The target is a DUF4164 domain-containing protein from Tistrella.

Target sequence: MDTSSSHDQIAKKLQDVGAMLEMQARKLHDDGNEGGALSRDQQELHDAYRALKTRLEDGVRDLAAFDREVDRLEERVTAWMGQVETRPASRPSRS

Starting nanobody, numbered sequentially along its chain: QVQLQESGGGLVQPGGSLRLSCAASGFTISDYIMYWVRQAPEKGLEWVSTILSSNGKTYYKDSVKGRFTVSRDNAKNTLYLQMNSLKPEDAAQYYCARNSDDDPSIYYRGQGTQVTVSS

A model of the two together, with the target as the first chain:
Amino acid sequence: MDTSSSHDQIAKKLQDVGAMLEMQARKLHDDGNEGGALSRDQQELHDAYRALKTRLEDGVRDLAAFDREVDRLEERVTAWMGQVETRPASRPSRS
Amino acid sequence: QVQLQESGGGLVQPGGSLRLSCAASGFTISDYIMYWVRQAPEKGLEWVSTILSSNGKTYYKDSVKGRFTVSRDNAKNTLYLQMNSLKPEDAAQYYCARNSDDDPSIYYRGQGTQVTVSS
């Protein structure tokens, strides 16, 4: 299980998770959605991502277990993305 | 170099279907996370769907789950969004997007394609 190919695949997945997180976090800031539950959730996700990234860089002994941790973070990030809605600007509009 | 061109939008009735296309050039689409985002009048950009580069898994905003399907055709370097059971609240300008290489908080997108749902 512990091959450089497996490590590279897991690293790419974690990179994808980070990219999704950063893109959505930027949209929240650009729309002025700060200081609420969404911002707190964002911080928790960033902290989790940074922790996994550091562990990967330090070396992971059990890649299969680590891969499952990355999968769980991926699911958390995408669930958060699916629940985040842009707040109305100065001219609110809803369908 | 990086260019994205959306097409396939139009006017449909509620319950109708559309398939959006996003032709990519300047990069290989399967190497990057690709997103669909949309913008309705008086709203900011809203995330709709993602397809991951690493494993091809797809994710959707809760309100479109089960109705929209993102896919890609690597031979044509094209991303698709199949939209079924369209609702008035889906009306928006739709964009495909990709993170920048240098700063993942920056993204490329095309000019967009308009989806209008009459009711």

Every structure and binding outcome here is computed, not measured.

Suppose we make the replacements Tyr35Arg/Ser105Gly in the binder. Are they worth it?

Prediction: Probably not; binding is expected to fall. Framework Tyr35 rests against the target's Met20 and Met23, while Ser105 in CDR3 hydrogen-bonds to target Arg26. The variant cannot be placed reliably. Arginine plausibly suits the greasy methionines poorly, and glycine removes a hydroxyl, but we cannot divide the blame.

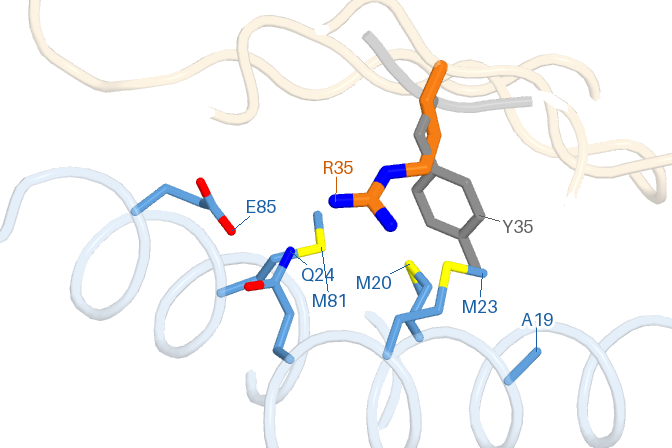
Tyr35Arg is shown near target Met20, Met23 and Met81, with the old side chain gray, the new one orange and target residues blue. Here and below, any dashes link polar atoms that lie close in one sampled model; the text follows the consensus of the predictions, so the two can differ.

After Ser53Asn/Asn55Tyr, does the starting design bind more or less avidly?

Prediction: Less avidly, it seems. In CDR2, Ser53 hydrogen-bonds to target Asp16 through both backbone and side chain, whereas Asn55 only grazes target Lys13. The new contacts are uncertain, but the longer asparagine may spoil a geometry that serine fits.

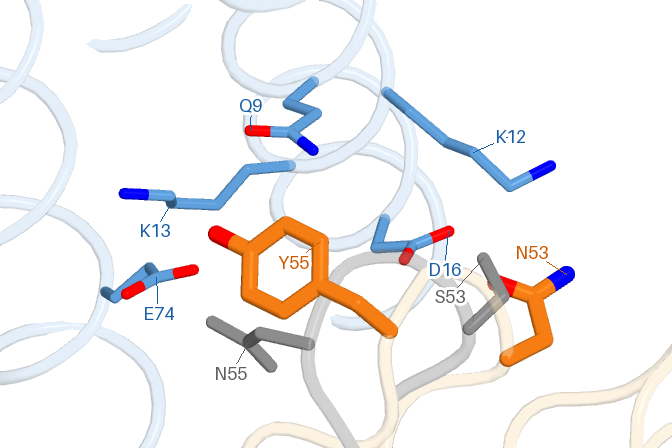
Ser53Asn/Asn55Tyr is shown with target Lys12, Lys13 and Asp16.

Is complex formation favoured or disfavoured by Ile33Met/Lys57Asn?

Prediction: Neither; it looks about the same, so we keep the starting design. Ile33 in CDR1 lies against target Asp16 and Met20, and Lys57 in CDR2 forms a salt bridge with target Glu74. Neutral asparagine cannot keep that bridge, and without a dependable structure we cannot explain why no cost appears.

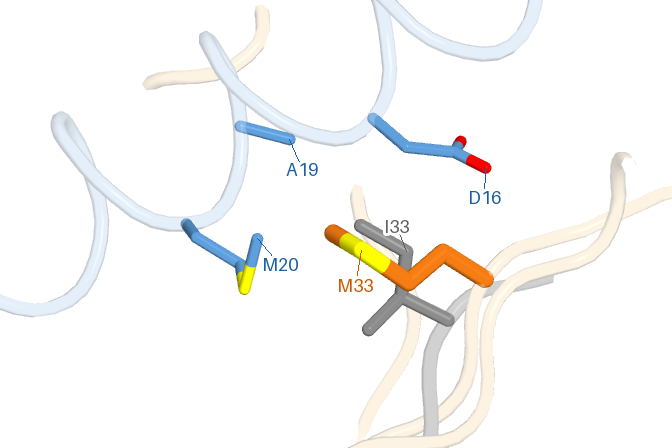
Ile33Met is shown with target Asp16, Ala19 and Met20.

How would you rate Ser105Tyr/Ile106Gln: better binder, worse binder, or equivalent?

Prediction: Roughly equivalent, and the pair is not kept. Tyr105 gives up serine's hydrogen bonds to target Arg26, still leans on it, and bonds to target Glu22 instead. Binder position 106 stays peripheral, while framework Lys61 gains a hydrogen bond to the target's Gly82 backbone. Gains and losses may cancel.

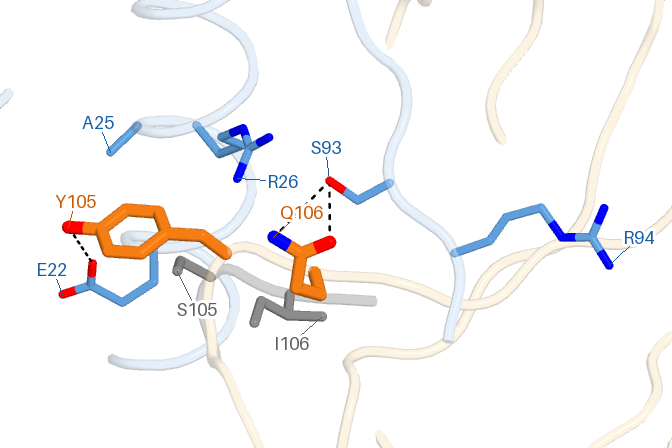
Ser105Tyr/Ile106Gln is shown with target Glu22, Arg26, Ser93 and Arg94.

Does Ser105Tyr alone do anything to binding?

Prediction: Yes, it is expected to weaken it. The serine hydroxyl that bonds to target Arg26 is gone, and where the tyrosine settles is unclear. Comparison with the previous round suggests that Ile106Gln offsets a cost, though its faint contacts do not show how.

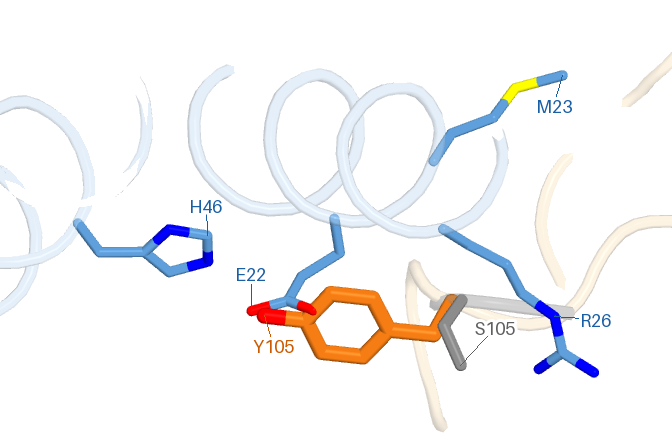
Ser105Tyr is laid onto the earlier design's pose, near target Glu22, Met23 and Arg26.

Would Ser53Asp/Ser105Arg be worth making?

Prediction: Probably not; modelled binding drops below that of the starting design. The two serines hydrogen-bond to target Asp16 and Arg26, respectively. Each replacement would face a charge of its own sign, so repulsion is a reasonable inference, although no reliable structure confirms it.

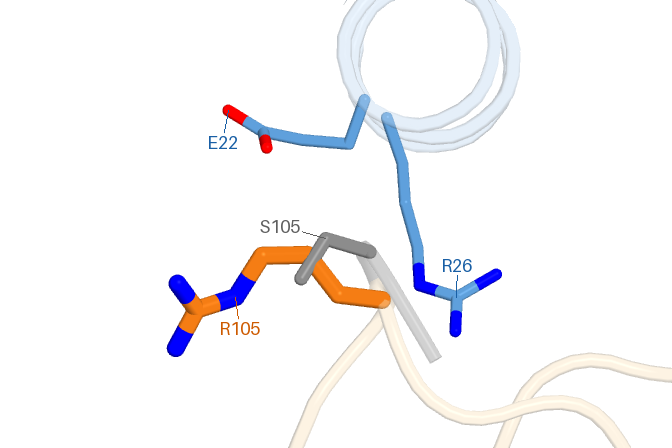
Ser105Arg is shown with target Glu22 and Arg26.

With Lys57Glu, does the binder hold the target more or less avidly?

Prediction: Less avidly, apparently. Lysine's salt bridge to target Glu74 is no longer possible, and the new arrangement is uncertain. Since the pair containing neutral Asn57 is tolerated, bringing two acids together may matter more than losing the bridge.

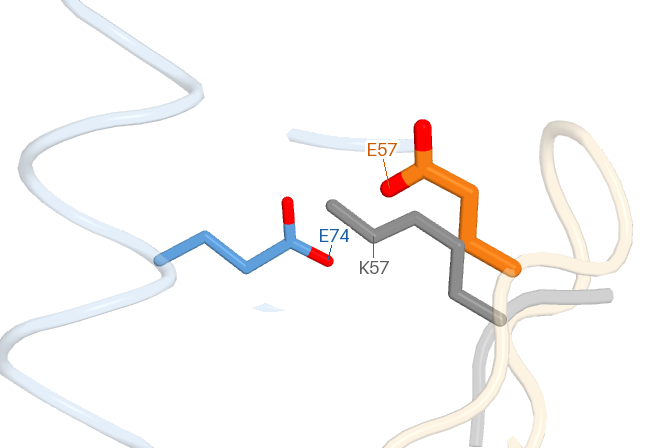
Lys57Glu is shown with target Glu74.

Does Asn99Val/Pro104Thr favour or disfavour the complex?

Prediction: It disfavours it. In CDR3, Asn99 lightly brushes target Ala19 and Met23, and Pro104 sits against target Glu22. No trustworthy placement emerges for the variant. Losing either asparagine's polar amide or proline's rigidity could be responsible.

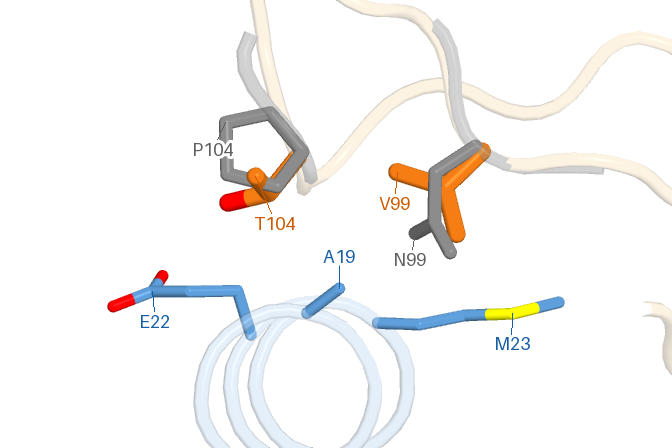
Asn99Val/Pro104Thr is laid onto the earlier design's pose, beside target Ala19, Glu22 and Met23.

Evaluate Asn99Glu: is the binder better, worse, or equivalent?

Prediction: Worse, leaving the starting design as the best design so far. Asparagine's slight contacts are with target Ala19 and Met23, neither of which offers a positive partner for glutamate. An unpaired charge may be the cost, though the variant's contacts remain unresolved.

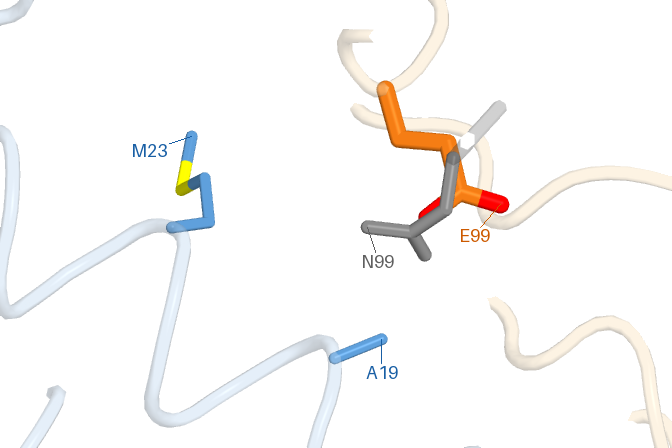
Asn99Glu is shown with target Ala19 and Met23.

Does Pro104Phe/Ile106Thr change binding at all?

Prediction: Yes, it strengthens modelled binding, and we carry both replacements forward. Where proline meets only target Glu22, phenylalanine spreads across Gln15, Gly18, Ala19 and Glu22. Small glycine and alanine plausibly leave room for a ring on this helix. Thr106 loses isoleucine's glancing contact with target Arg26. The ring is the tempting explanation, but neither replacement is tested alone.

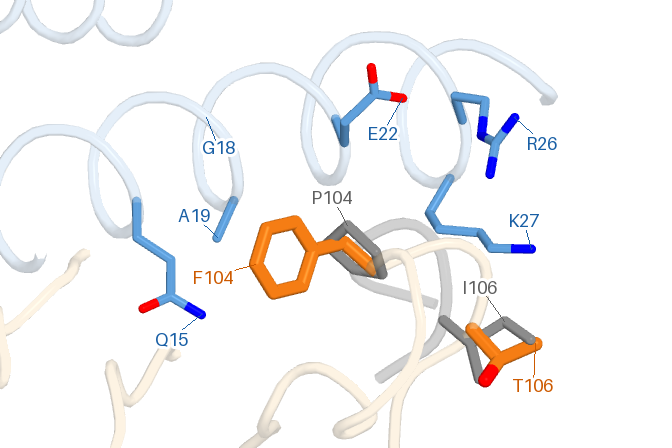
Pro104Phe/Ile106Thr is shown with target Gln15, Gly18, Ala19, Glu22 and Arg26.

Now consider Phe104Tyr on this new design. Is it worth it?

Prediction: Probably not; binding is expected to fall. Tyrosine hydrogen-bonds to target Gln15 and stays against Glu22, but loses phenylalanine's packing with Gln15, Gly18 and Ala19. The added bond apparently fails to repay the lost surface contact.

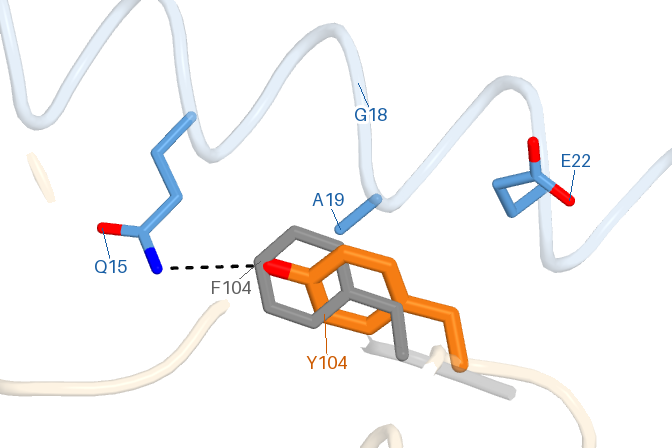
Phe104Tyr is shown with target Gln15, Gly18, Ala19 and Glu22.

After Ile29Phe/Ile33Val in CDR1, is binding more or less avid?

Prediction: Less avid, it seems. In the best design so far, Ile33 touches target Asp16, while Ile29 has no lasting contact with the target. The variant's position is uncertain. A bulky ring at 29 might disturb the loop, but the contacts do not settle the cause.

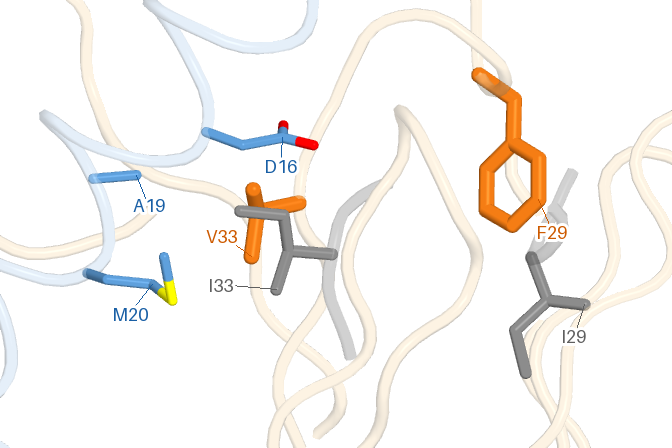
Ile29Phe/Ile33Val is shown with target Asp16, Ala19 and Met20.

Is complex formation favoured or disfavoured by Tyr59His?

Prediction: Favoured, and His59 joins the best design so far. Both rings at this CDR2 position hydrogen-bond to target Glu74 and rest against Glu74 and Thr78. Elsewhere, binder Leu52 gains contact with target Asp16. Perhaps the smaller ring lets the loop settle more closely; its own contacts do not explain the gain.

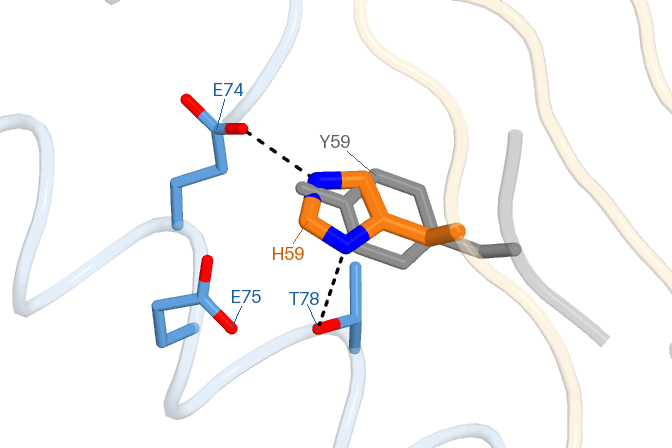
Tyr59His is shown with target Glu74, Glu75 and Thr78.

What about Asn99Val by itself: better binder, worse binder, or equivalent?

Prediction: Worse binder. In the best design so far, Asn99 now sits against target Ala19 and hydrogen-bonds to its backbone. Valine touches target Met23 instead. Its side chain cannot donate a hydrogen bond, which suggests that the neutral amide matters here.

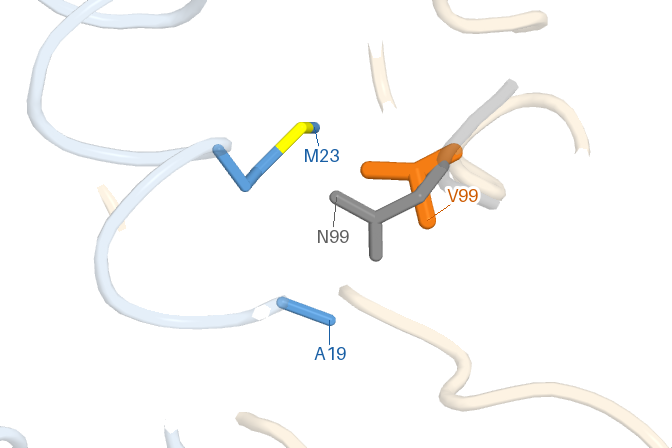
Asn99Val is shown with target Ala19 and Met23.

Does Asn99Ile/Ser105Glu make any difference to binding?

Prediction: Yes, computed binding weakens. Isoleucine also trades the bond to target Ala19 for contact with Met23. Glu105 presses against target Arg26 and forms a salt bridge, replacing serine's backbone hydrogen bond. An attractive charge pair therefore need not improve a design when other bonds are lost.

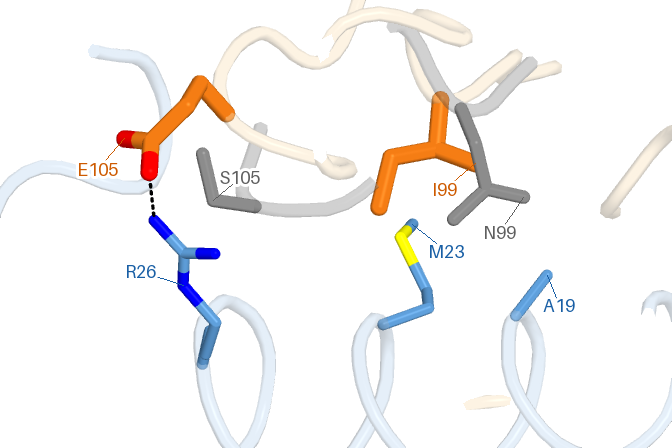
Asn99Ile/Ser105Glu is shown with target Ala19, Met23 and Arg26.

Is Ile33Glu/Leu52Arg worth making?

Prediction: Probably not; binding is expected to fall sharply. Ile33 and CDR2's Leu52 both lie against target Asp16 and Met20, and Leu52 also reaches target Glu74. The variant has no reliable placement. Two charges would probably cover the methionine poorly, and Glu33 could also repel target Asp16.

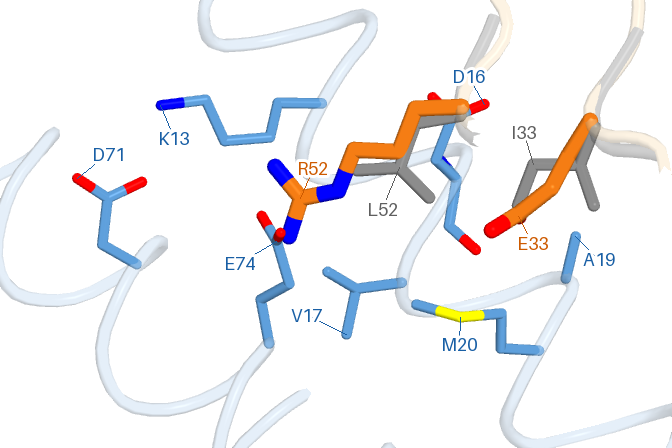
Ile33Glu/Leu52Arg is laid onto the earlier design's pose, near target Lys13, Asp16, Met20 and Glu74.

After Ile33Val/Lys57Arg, does the binder bind more or less avidly?

Prediction: Far more avidly, it seems, and both replacements are kept. Lysine bridges to target Glu74 and Glu75; arginine bridges to Asp71 and Glu74 and lies along Glu74, despite approaching the target's positive Lys13. Val33 keeps contact with target Asp16 but leaves Met20, and binder Leu52 leaves target Glu74. Arginine's broad charged group may suit this acidic patch, though the round does not separate its effect from valine's.

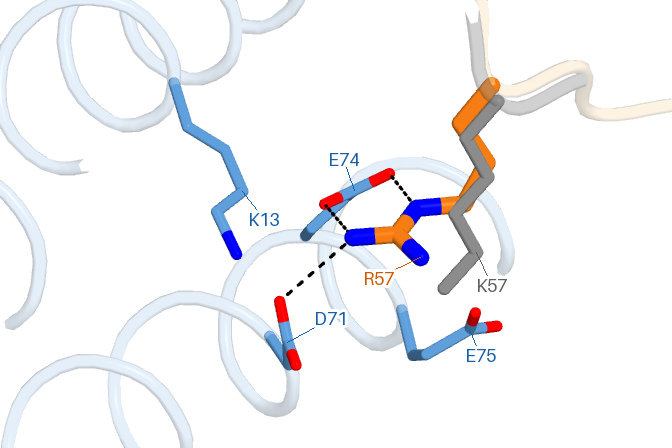
Lys57Arg is shown with target Lys13, Asp71, Glu74 and Glu75.

The best design overall carries Ile33Val/Lys57Arg/Tyr59His/Pro104Phe/Ile106Thr. It is predicted to bind far better than the start, with a confidently modelled interface.

Final sequence: QVQLQESGGGLVQPGGSLRLSCAASGFTISDYVMYWVRQAPEKGLEWVSTILSSNGRTHYKDSVKGRFTVSRDNAKNTLYLQMNSLKPEDAAQYYCARNSDDDFSTYYRGQGTQVTVSS

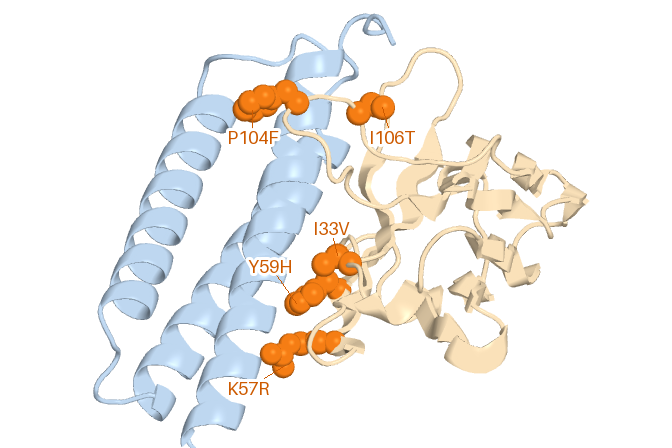
The whole final complex is shown with the target pale blue, the binder pale orange and side chains that differ from the start as orange spheres.

So what does this target want from a binder? The predictions favour uncharged cover for its methionines: binder Tyr35, Thr50 and Leu52 on Met20, Tyr35 and Tyr107 on Met23, and Tyr35 and Trp47 on Met81. Around these they favour small, neutral hydrogen-bonding residues, with Ser53 and Ser54 at target Asp16, Asn99 at the target's Ala19 backbone, and Ser105 at target Arg26.

For the acidic patch around target Glu74, they favour arginine at binder position 57 and histidine at 59, while position 33 stays hydrophobic. At 104 they prefer phenylalanine to tyrosine, although that ring is not among the final model's main contacts.

The predictions argue against glutamate at binder positions 57 or 99 and against hydrophobic replacements for Asn99. Less certainly, because the evidence comes from paired replacements, they also discourage charges at 33, 35 and 52, and like charges facing the target's Asp16 or Arg26.